Nanobody substitutions against a Hyphomicrobiales helix-turn-helix protein

The nanobody covers a patch made of one helix, the short loop after it and the start of the next helix, along with a stretch much later in the chain. The target is a helix-turn-helix protein from Hyphomicrobiales, possibly just one domain of it. Every statement about binding rests on a computed assessment of a predicted structure, and nothing is measured.

Target sequence: MTTAAQLAQWRDKAGVTPVQMAAAMGISPAIYADLEAGTLPIEPIHGVAAKWALLRIAVETHDGEIAAMDTELLQLVLAASRLIGRLGDTCG

Starting nanobody: DVQLQASGGGSVQAGGSLRLSCVASQNIFSFYNMGWYRQVPGSQRERVALITRRSIYYAGSVEGRFTISRDNAKNSIYLQMNNLKPEDSAVYYCRANDGNYYWGQGTQVTVSS

This is the structural model for those sequences.
Amino acid sequence: MTTAAQLAQWRDKAGVTPVQMAAAMGISPAIYADLEAGTLPIEPIHGVAAKWALLRIAVETHDGEIAAMDTELLQLVLAASRLIGRLGDTCG
Amino acid sequence: DVQLQASGGGSVQAGGSLRLSCVASQNIFSFYNMGWYRQVPGSQRERVALITRRSIYYAGSVEGRFTISRDNAKNSIYLQMNNLKPEDSAVYYCRANDGNYYWGQGTQVTVSS
Repeated sequence: MTTAAQLAQWRDKAGVTPVQMAAAMGISPAIYADLEAGTLPIEPIHGVAAKWALLRIAVETHDGEIAAMDTELLQLVLAASRLIGRLGDTCG
Repeated sequence: DVQLQASGGGSVQAGGSLRLSCVASQNIFSFYNMGWYRQVPGSQRERVALITRRSIYYAGSVEGRFTISRDNAKNSIYLQMNNLKPEDSAVYYCRANDGNYYWGQGTQVTVSS
């Protein structure tokens, strides 16, 4: 379960602002601010959006350590990458 | 228009030390964070150290050897690099983030064995 503290820690270590994190999550800065402050409950969809945001930021800034902050995300990315590589083999 | 000027690179023997400096053209209070990155030719740029309003983060390969610091009066951040190794040889860049990313010009660090 993603918490407000986890969101804050991820954003801080990723080196982004609340506006940048909100944009990467696909939500408004006002909503993000309330999630991080704990004044709006964090739902499962927000946790998914946050992990998506970490991946987007890692790619955009060329900093793979950002995507490695969450073990589940990292393992999913590695597994997906191997499977996608098979598509290139069969199509090409 | 934010400008960052990195300096302090040079050549040193393994085990030596260097101190990098990055001076911003504006008050660094306005930045959410600043950091040092390095790049070896043919590789992607990697983060070495990040200083935020809340904390300091280091790459595992430099932890215990490098120290990032901030001097708000001089609008500067520094990277003290101790016990340098040949694998630390790279072009070092500073970066600032105020909602936009700003990169300094690189400064070359060369560590000979």

Numbering runs sequentially along each chain and follows no antibody scheme. Each trial is made on the baseline, the best design so far, and compared with it. All substitutions are in the nanobody.

Trial 1. N33T+Y101N changes Asn33 in CDR1, which hydrogen-bonds to the backbone of target Gly15, and Tyr101 in CDR3, which rests against target Thr61. The variant is predicted to bind worse. It has no reliable placement on the target, so its contacts are unknown. Losing the aromatic ring may cost useful surface, but the two changes are not separated here.

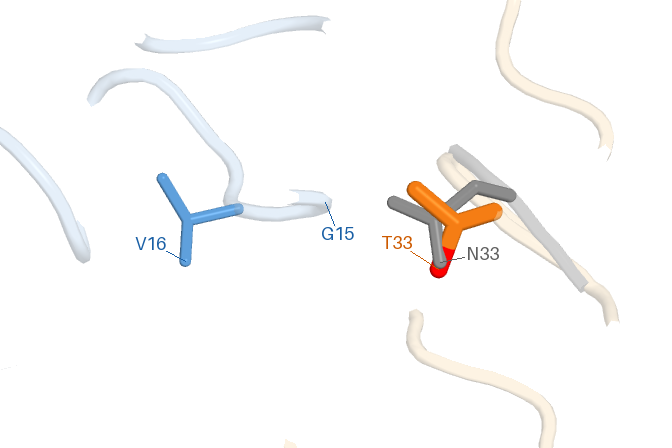
N33T laid onto the baseline pose near target Gly15 and Val16, with the old side chain gray, the new one orange and target residues blue. These views use one predicted model apiece and draw its polar contacts as dashes; some don't hold up in repeat predictions, and the text doesn't count them.

Trial 2. N33T+T52S again replaces the partner of target Gly15, and also trims CDR2 Thr52, which lies against target Asp12 and hydrogen-bonds to it. Predicted binding is about the same, and the baseline stays. Thr33 and Ser52 keep their predecessors' hydrogen bonds. Binder Tyr32 gains a bond to target Arg11 and contact with Gly15 and Val16, while binder Ser52 and Arg54 no longer press against Asp12. Gains and losses may cancel. Threonine is tolerated at 33 here, which casts some suspicion on Y101N in trial 1.

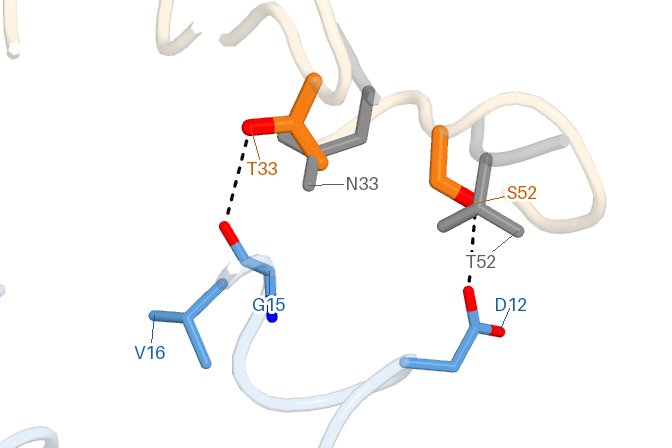
N33T+T52S with target Asp12, Gly15 and Val16.

Trial 3. Y32T+S55N replaces CDR1 Tyr32, whose ring lies over target Thr17 and Pro18, and CDR2 Ser55, which only grazes target Asp12. This design is predicted to bind worse, and its position on the target is uncertain. Aromatic rings stack well on proline, and threonine may be too small to cover that surface, although Asn55 could also contribute.

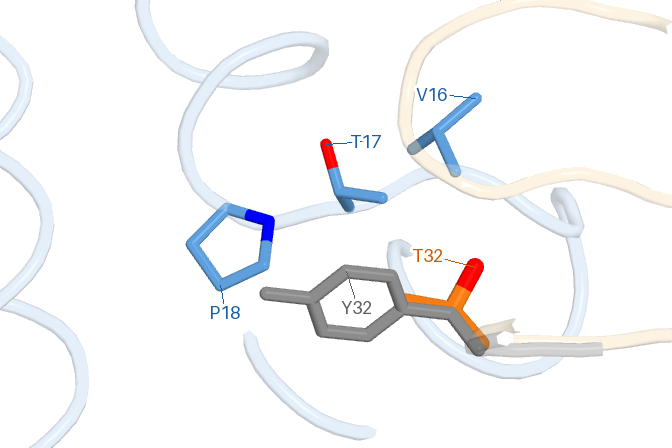
Y32T laid onto the baseline pose beside target Val16, Thr17 and Pro18.

Trial 4. Y32H+T52S+S55L alters the ring over target Thr17 and Pro18, together with two serine or threonine positions near target Asp12. The prediction is for worse binding, with no dependable model of the complex. Since Ser52 is tolerated in trial 2, the likelier causes are the smaller, more polar ring at 32 or a greasy leucine beside the target's carboxylate.

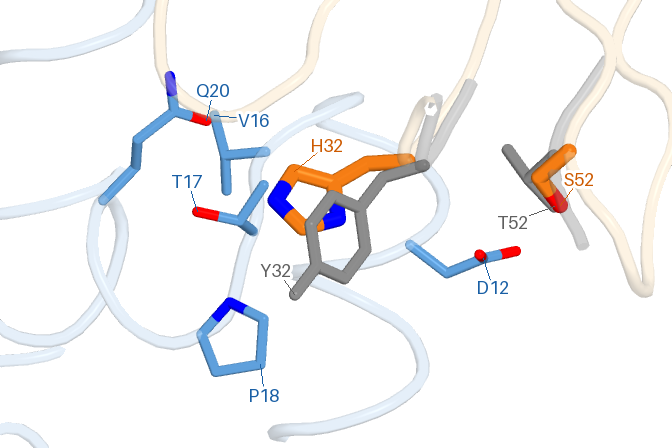
Y32H+T52S laid onto the baseline pose, with target Asp12, Val16, Thr17, Pro18 and Gln20.

Trial 5. S55T+R95P+G99Y changes Ser55, at the edge of target Asp12, and two CDR3 residues. Arg95 brushes target Gly15, and the backbone of Gly99 hydrogen-bonds to target Gln20. The variant is predicted to bind worse and cannot be placed with confidence. Proline removes a backbone NH at the base of CDR3 and tyrosine adds bulk within the loop, so either might distort it.

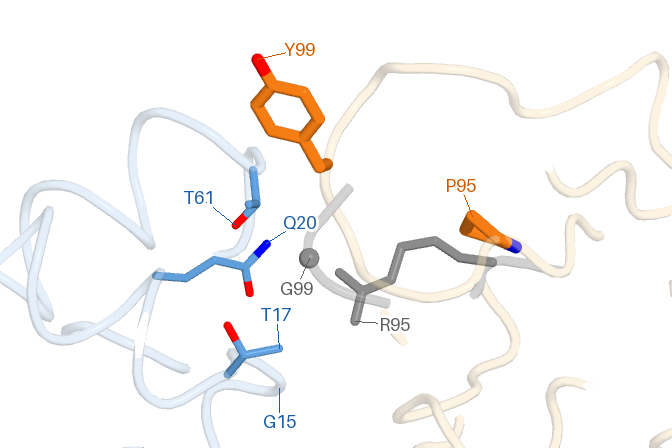
G99Y+R95P laid onto the baseline pose near target Gly15, Thr17, Gln20 and Thr61.

Trial 6. N33H+T52S+R53K changes Asn33, bonded to the backbone of target Gly15, and Thr52, bonded to target Asp12. Arg53 in CDR2 has no consistent partner. This design is predicted to bind far better and becomes the baseline. His33 hydrogen-bonds to both the side chain and the backbone of target Asp12 and lies against Gly15 and Val16. Ser52 keeps its bond, and Lys53 has no lasting contact either. Histidine offers hydrogen-bonding nitrogens on a flat ring, which suits an acid next to an exposed turn. It is the likeliest source of the gain, though it is not tested alone.

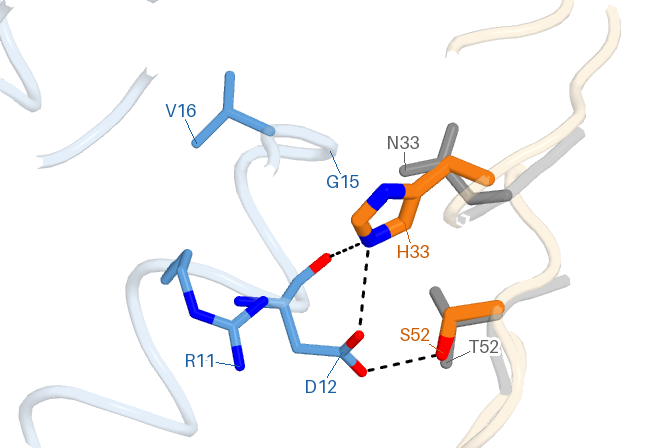
N33H+T52S with target Arg11, Asp12, Gly15 and Val16.

Trial 7. Y32D+Y57S replaces two tyrosines. Tyr32 covers target Thr17 and Pro18, while CDR2 Tyr57 hydrogen-bonds to target Asp12 and lies along Asp12 and Lys13. The pair is predicted to bind worse. Asp32 forms a salt bridge with target Arg11 and still meets Thr17, but leaves Pro18, and Ser57 loses hold of the target. Binder His33 gains contact with Asp12, and Ser55 a hydrogen bond to it. The new interactions apparently do not make up for the two lost rings.

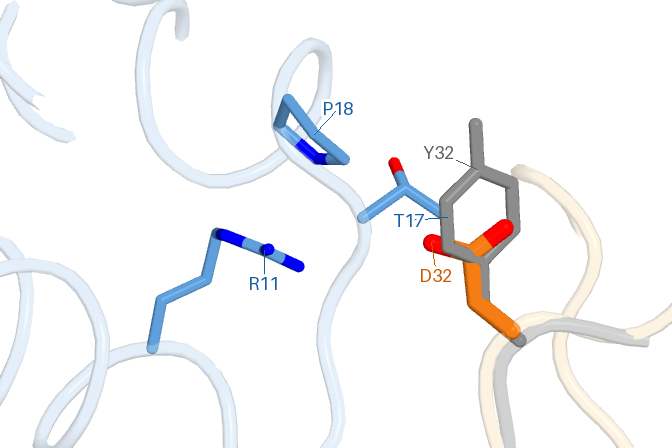
Y32D with target Arg11, Thr17 and Pro18.

Trial 8. Y32W+G99D changes the ring over target Thr17 and Pro18 and the glycine whose backbone bonds to target Gln20. The variant is predicted to bind better and takes over as the baseline. Trp32 covers the same residues with a broader ring. Asp99 keeps the backbone bond, adds a hydrogen bond to target Thr17 and sits against Thr17 and Val19. An acid may suit this spot because the start of a helix carries partial positive charge. Either substitution, or both, could account for the gain.

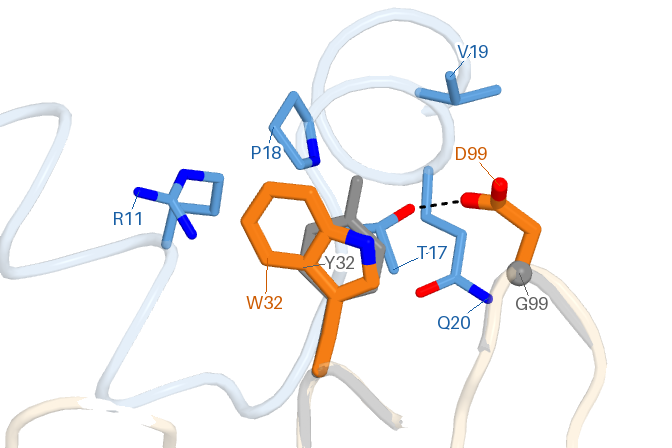
G99D+Y32W with target Arg11, Thr17, Pro18, Val19 and Gln20.

Trial 9. S55G+N100Y+Y101N removes the side chain that grazes target Asp12 and swaps two CDR3 neighbours. Asn100 only skims target Gln20, whereas Tyr101 now rests against it. The result is predicted to bind far worse. All three new residues make only glancing contact, so the ring at 100 does not take over the role of the ring at 101. That loss alone hardly explains so large a drop.

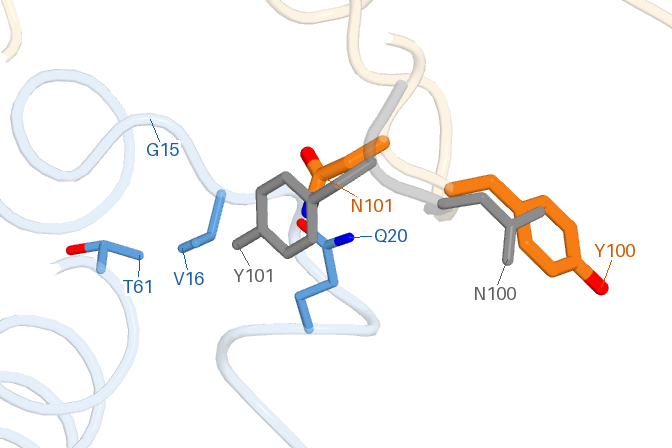
Y101N+N100Y with target Gly15, Val16, Gln20 and Thr61.

Trial 10. D98N+N100Y+Y101N makes the same swap beside target Gln20 and neutralizes CDR3 Asp98, which lightly touches target Thr17. Predicted binding is essentially unchanged, so the baseline stays. The new residues all remain marginal to the interface. Binder Arg95 gains a hydrogen bond to the backbone of target Gly15, and Asp99 loses its backbone bond to Gln20. The contrast with trial 9 suggests that Asn98 offsets the swap, or that Gly55 is costly in that combination.

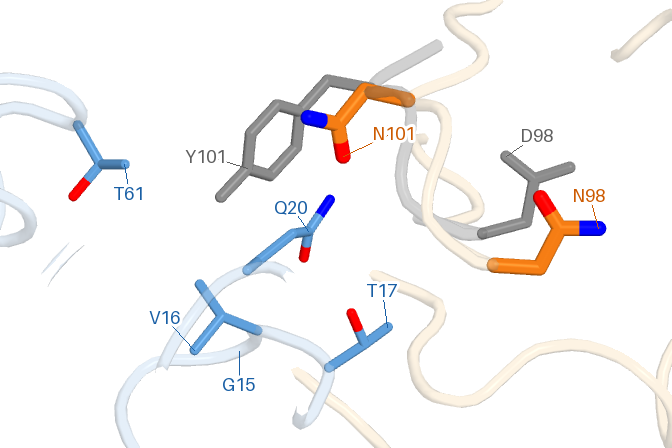
Y101N+D98N with target Gly15, Val16, Thr17, Gln20 and Thr61.

Trial 11. L50F+S55G+D99Y changes CDR2 Leu50, which skirts target Asp12, Lys13 and Gly15, and Ser55, near Asp12. It also replaces Asp99, which engages target Thr17, Val19 and Gln20. Binding is predicted to be far worse, and no trustworthy arrangement emerges. Tyrosine at 99 also appears in trial 5 and may be too large for the start of the target helix, though Phe50 could crowd the interface too.

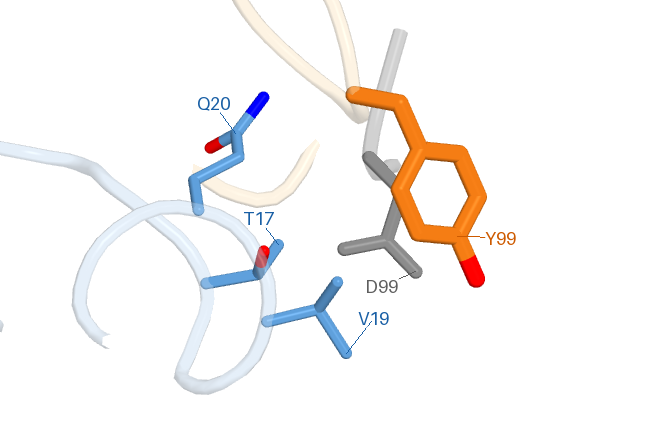
D99Y with target Thr17, Val19 and Gln20.

Trial 12. F29S+S55G+D98N involves three peripheral residues. CDR1 Phe29 has no regular contact with the target, while Ser55 and Asp98 just reach target Asp12 and Thr17, respectively. The design is predicted to bind better and is the new baseline. Its contacts are essentially the same and do not explain the gain. Altered loop shape or the removal of a charge next to binder Asp99 might, and a benefit from Asn98 would fit trial 10.

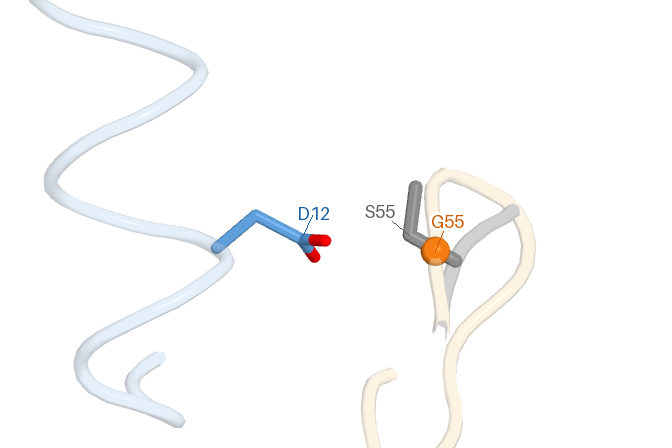
S55G beside target Asp12.

Trial 13. W32Y+H33D+Y101D restores tyrosine over target Thr17 and Pro18. It also puts acids in place of His33, which holds target Asp12 and the turn, and Tyr101, which meets target Gln20. This variant is predicted to bind far worse, with no credible bound structure. Tyr32 serves in earlier baselines, so the acids are the stronger suspects, especially Asp33, which would face the like charge of target Asp12.

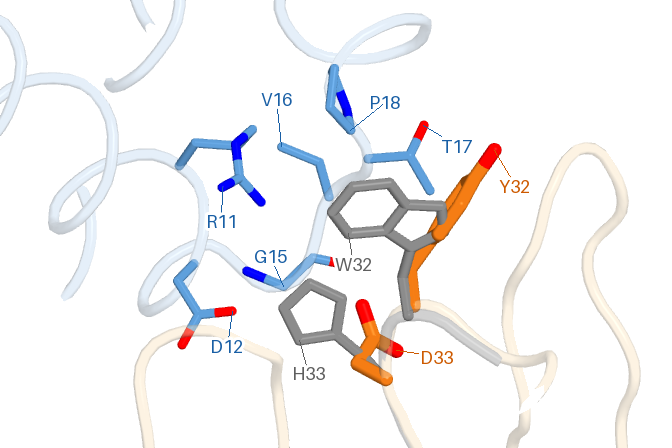
H33D+W32Y laid onto the baseline pose, with target Arg11, Asp12 and Gly15 through Pro18.

Trial 14. Y57P+N97D replaces Tyr57, which contacts target Asp12 and Lys13, and CDR3 Asn97, which hydrogen-bonds to target Gln20 and the backbone of Gly15. The model predicts far worse binding and leaves the placement unresolved. Proline lacks tyrosine's reach and hydroxyl and may bend the strand. Aspartate lacks the amide NH2 that asparagine can offer a backbone carbonyl. Either could be responsible.

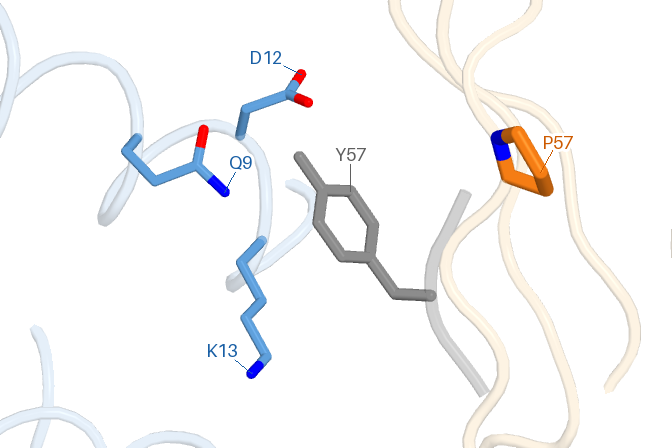
Y57P laid onto the baseline pose near target Gln9, Asp12 and Lys13.

Trial 15. W32D+R54I+Y57W changes Trp32, over target Thr17 and Pro18, and Tyr57, along target Asp12 and Lys13. It also replaces CDR2 Arg54, which touches target Asp12 but lies near the like-charged Arg11. The combination is predicted to bind far worse, and its contacts cannot be read reliably. Any relief from repulsion is probably outweighed by losing the ring at 32, the hydroxyl at 57 or the positive charge near Asp12.

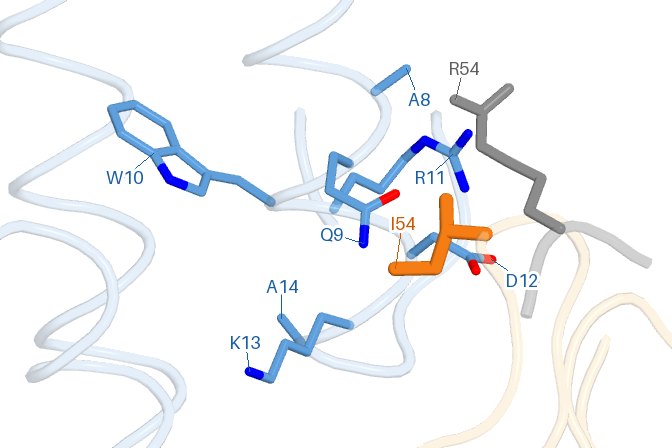
R54I laid onto the baseline pose beside target Ala8 through Ala14.

Trial 16. H33Y+Y57R+N97L replaces His33 and Tyr57, both hydrogen-bonded to target Asp12, and Asn97, which links target Gly15 and Gln20. Far worse binding is predicted, without a convincing model of the complex. Leucine's side chain cannot hydrogen-bond, tyrosine may be too long for position 33, and arginine at 57 would lie near target Lys13. Their separate effects are unknown.

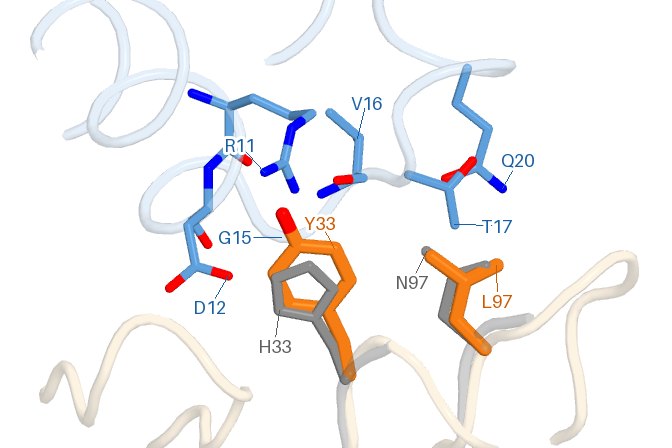
H33Y+N97L laid onto the baseline pose, with target Arg11, Asp12, Gly15, Val16, Thr17 and Gln20.

Trial 17. S30N+Y101F changes CDR1 Ser30, which has no persistent target contact, and removes the hydroxyl from the ring that meets target Gln20. The variant is predicted to bind about as well as the baseline, which stays. Asn30 also finds no partner, and Phe101 rests on Gln20 as tyrosine does, suggesting that the hydroxyl is dispensable.

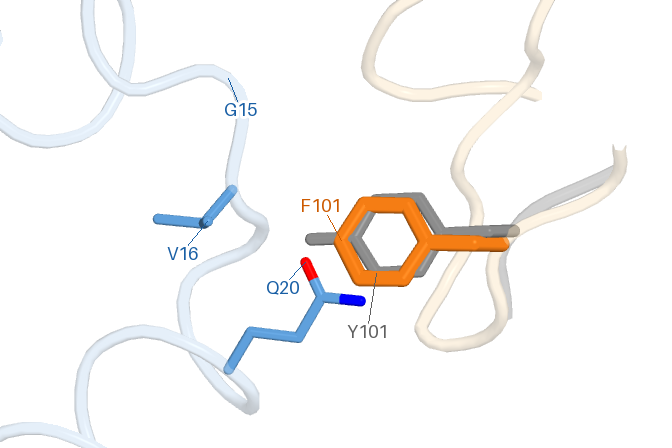
Y101F with target Gly15, Val16 and Gln20.

The best design overall comes from trial 12 and carries F29S+Y32W+N33H+T52S+R53K+S55G+D98N+G99D. It is predicted to bind far better than the starting nanobody, although confidence in its modelled interface is only moderate.

Final nanobody: DVQLQASGGGSVQAGGSLRLSCVASQNISSFWHMGWYRQVPGSQRERVALISKRGIYYAGSVEGRFTISRDNAKNSIYLQMNNLKPEDSAVYYCRANNDNYYWGQGTQVTVSS

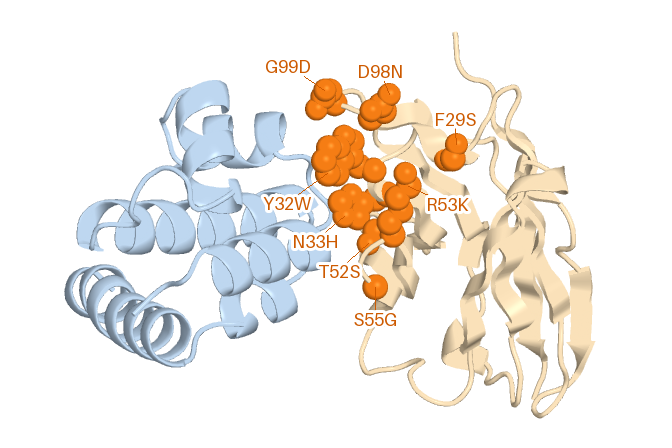
The whole final complex, with the target pale blue, the binder pale orange and side chains that differ from the start as orange spheres.

The predictions favor a binder that surrounds target Asp12 with hydrogen-bond donors: histidine at 33, a small hydroxyl side chain at 52 and tyrosine at 57, with Arg54 alongside. Over target Thr17 and Pro18 they favor a large aromatic ring at 32. In CDR3, they favor asparagine at 97 to link target Gly15 and Gln20, and aspartate at 99 to meet Thr17 and Val19. Tyrosine or phenylalanine suits 101, though a ring there is not always required. The unchanged framework adds to the modelled interface: binder Arg47 forms a salt bridge with target Asp63 and bonds to the Lys13 backbone, Gln44 touches target His62, and the Gly60 backbone bonds to target Glu65.

The predictions disfavor designs with a small residue at 32, an acid or tyrosine at 33, tyrosine at 99, proline at 95, or a replacement for Tyr57 or Asn97. Every trial combines substitutions, so these preferences are inferred from groups of changes.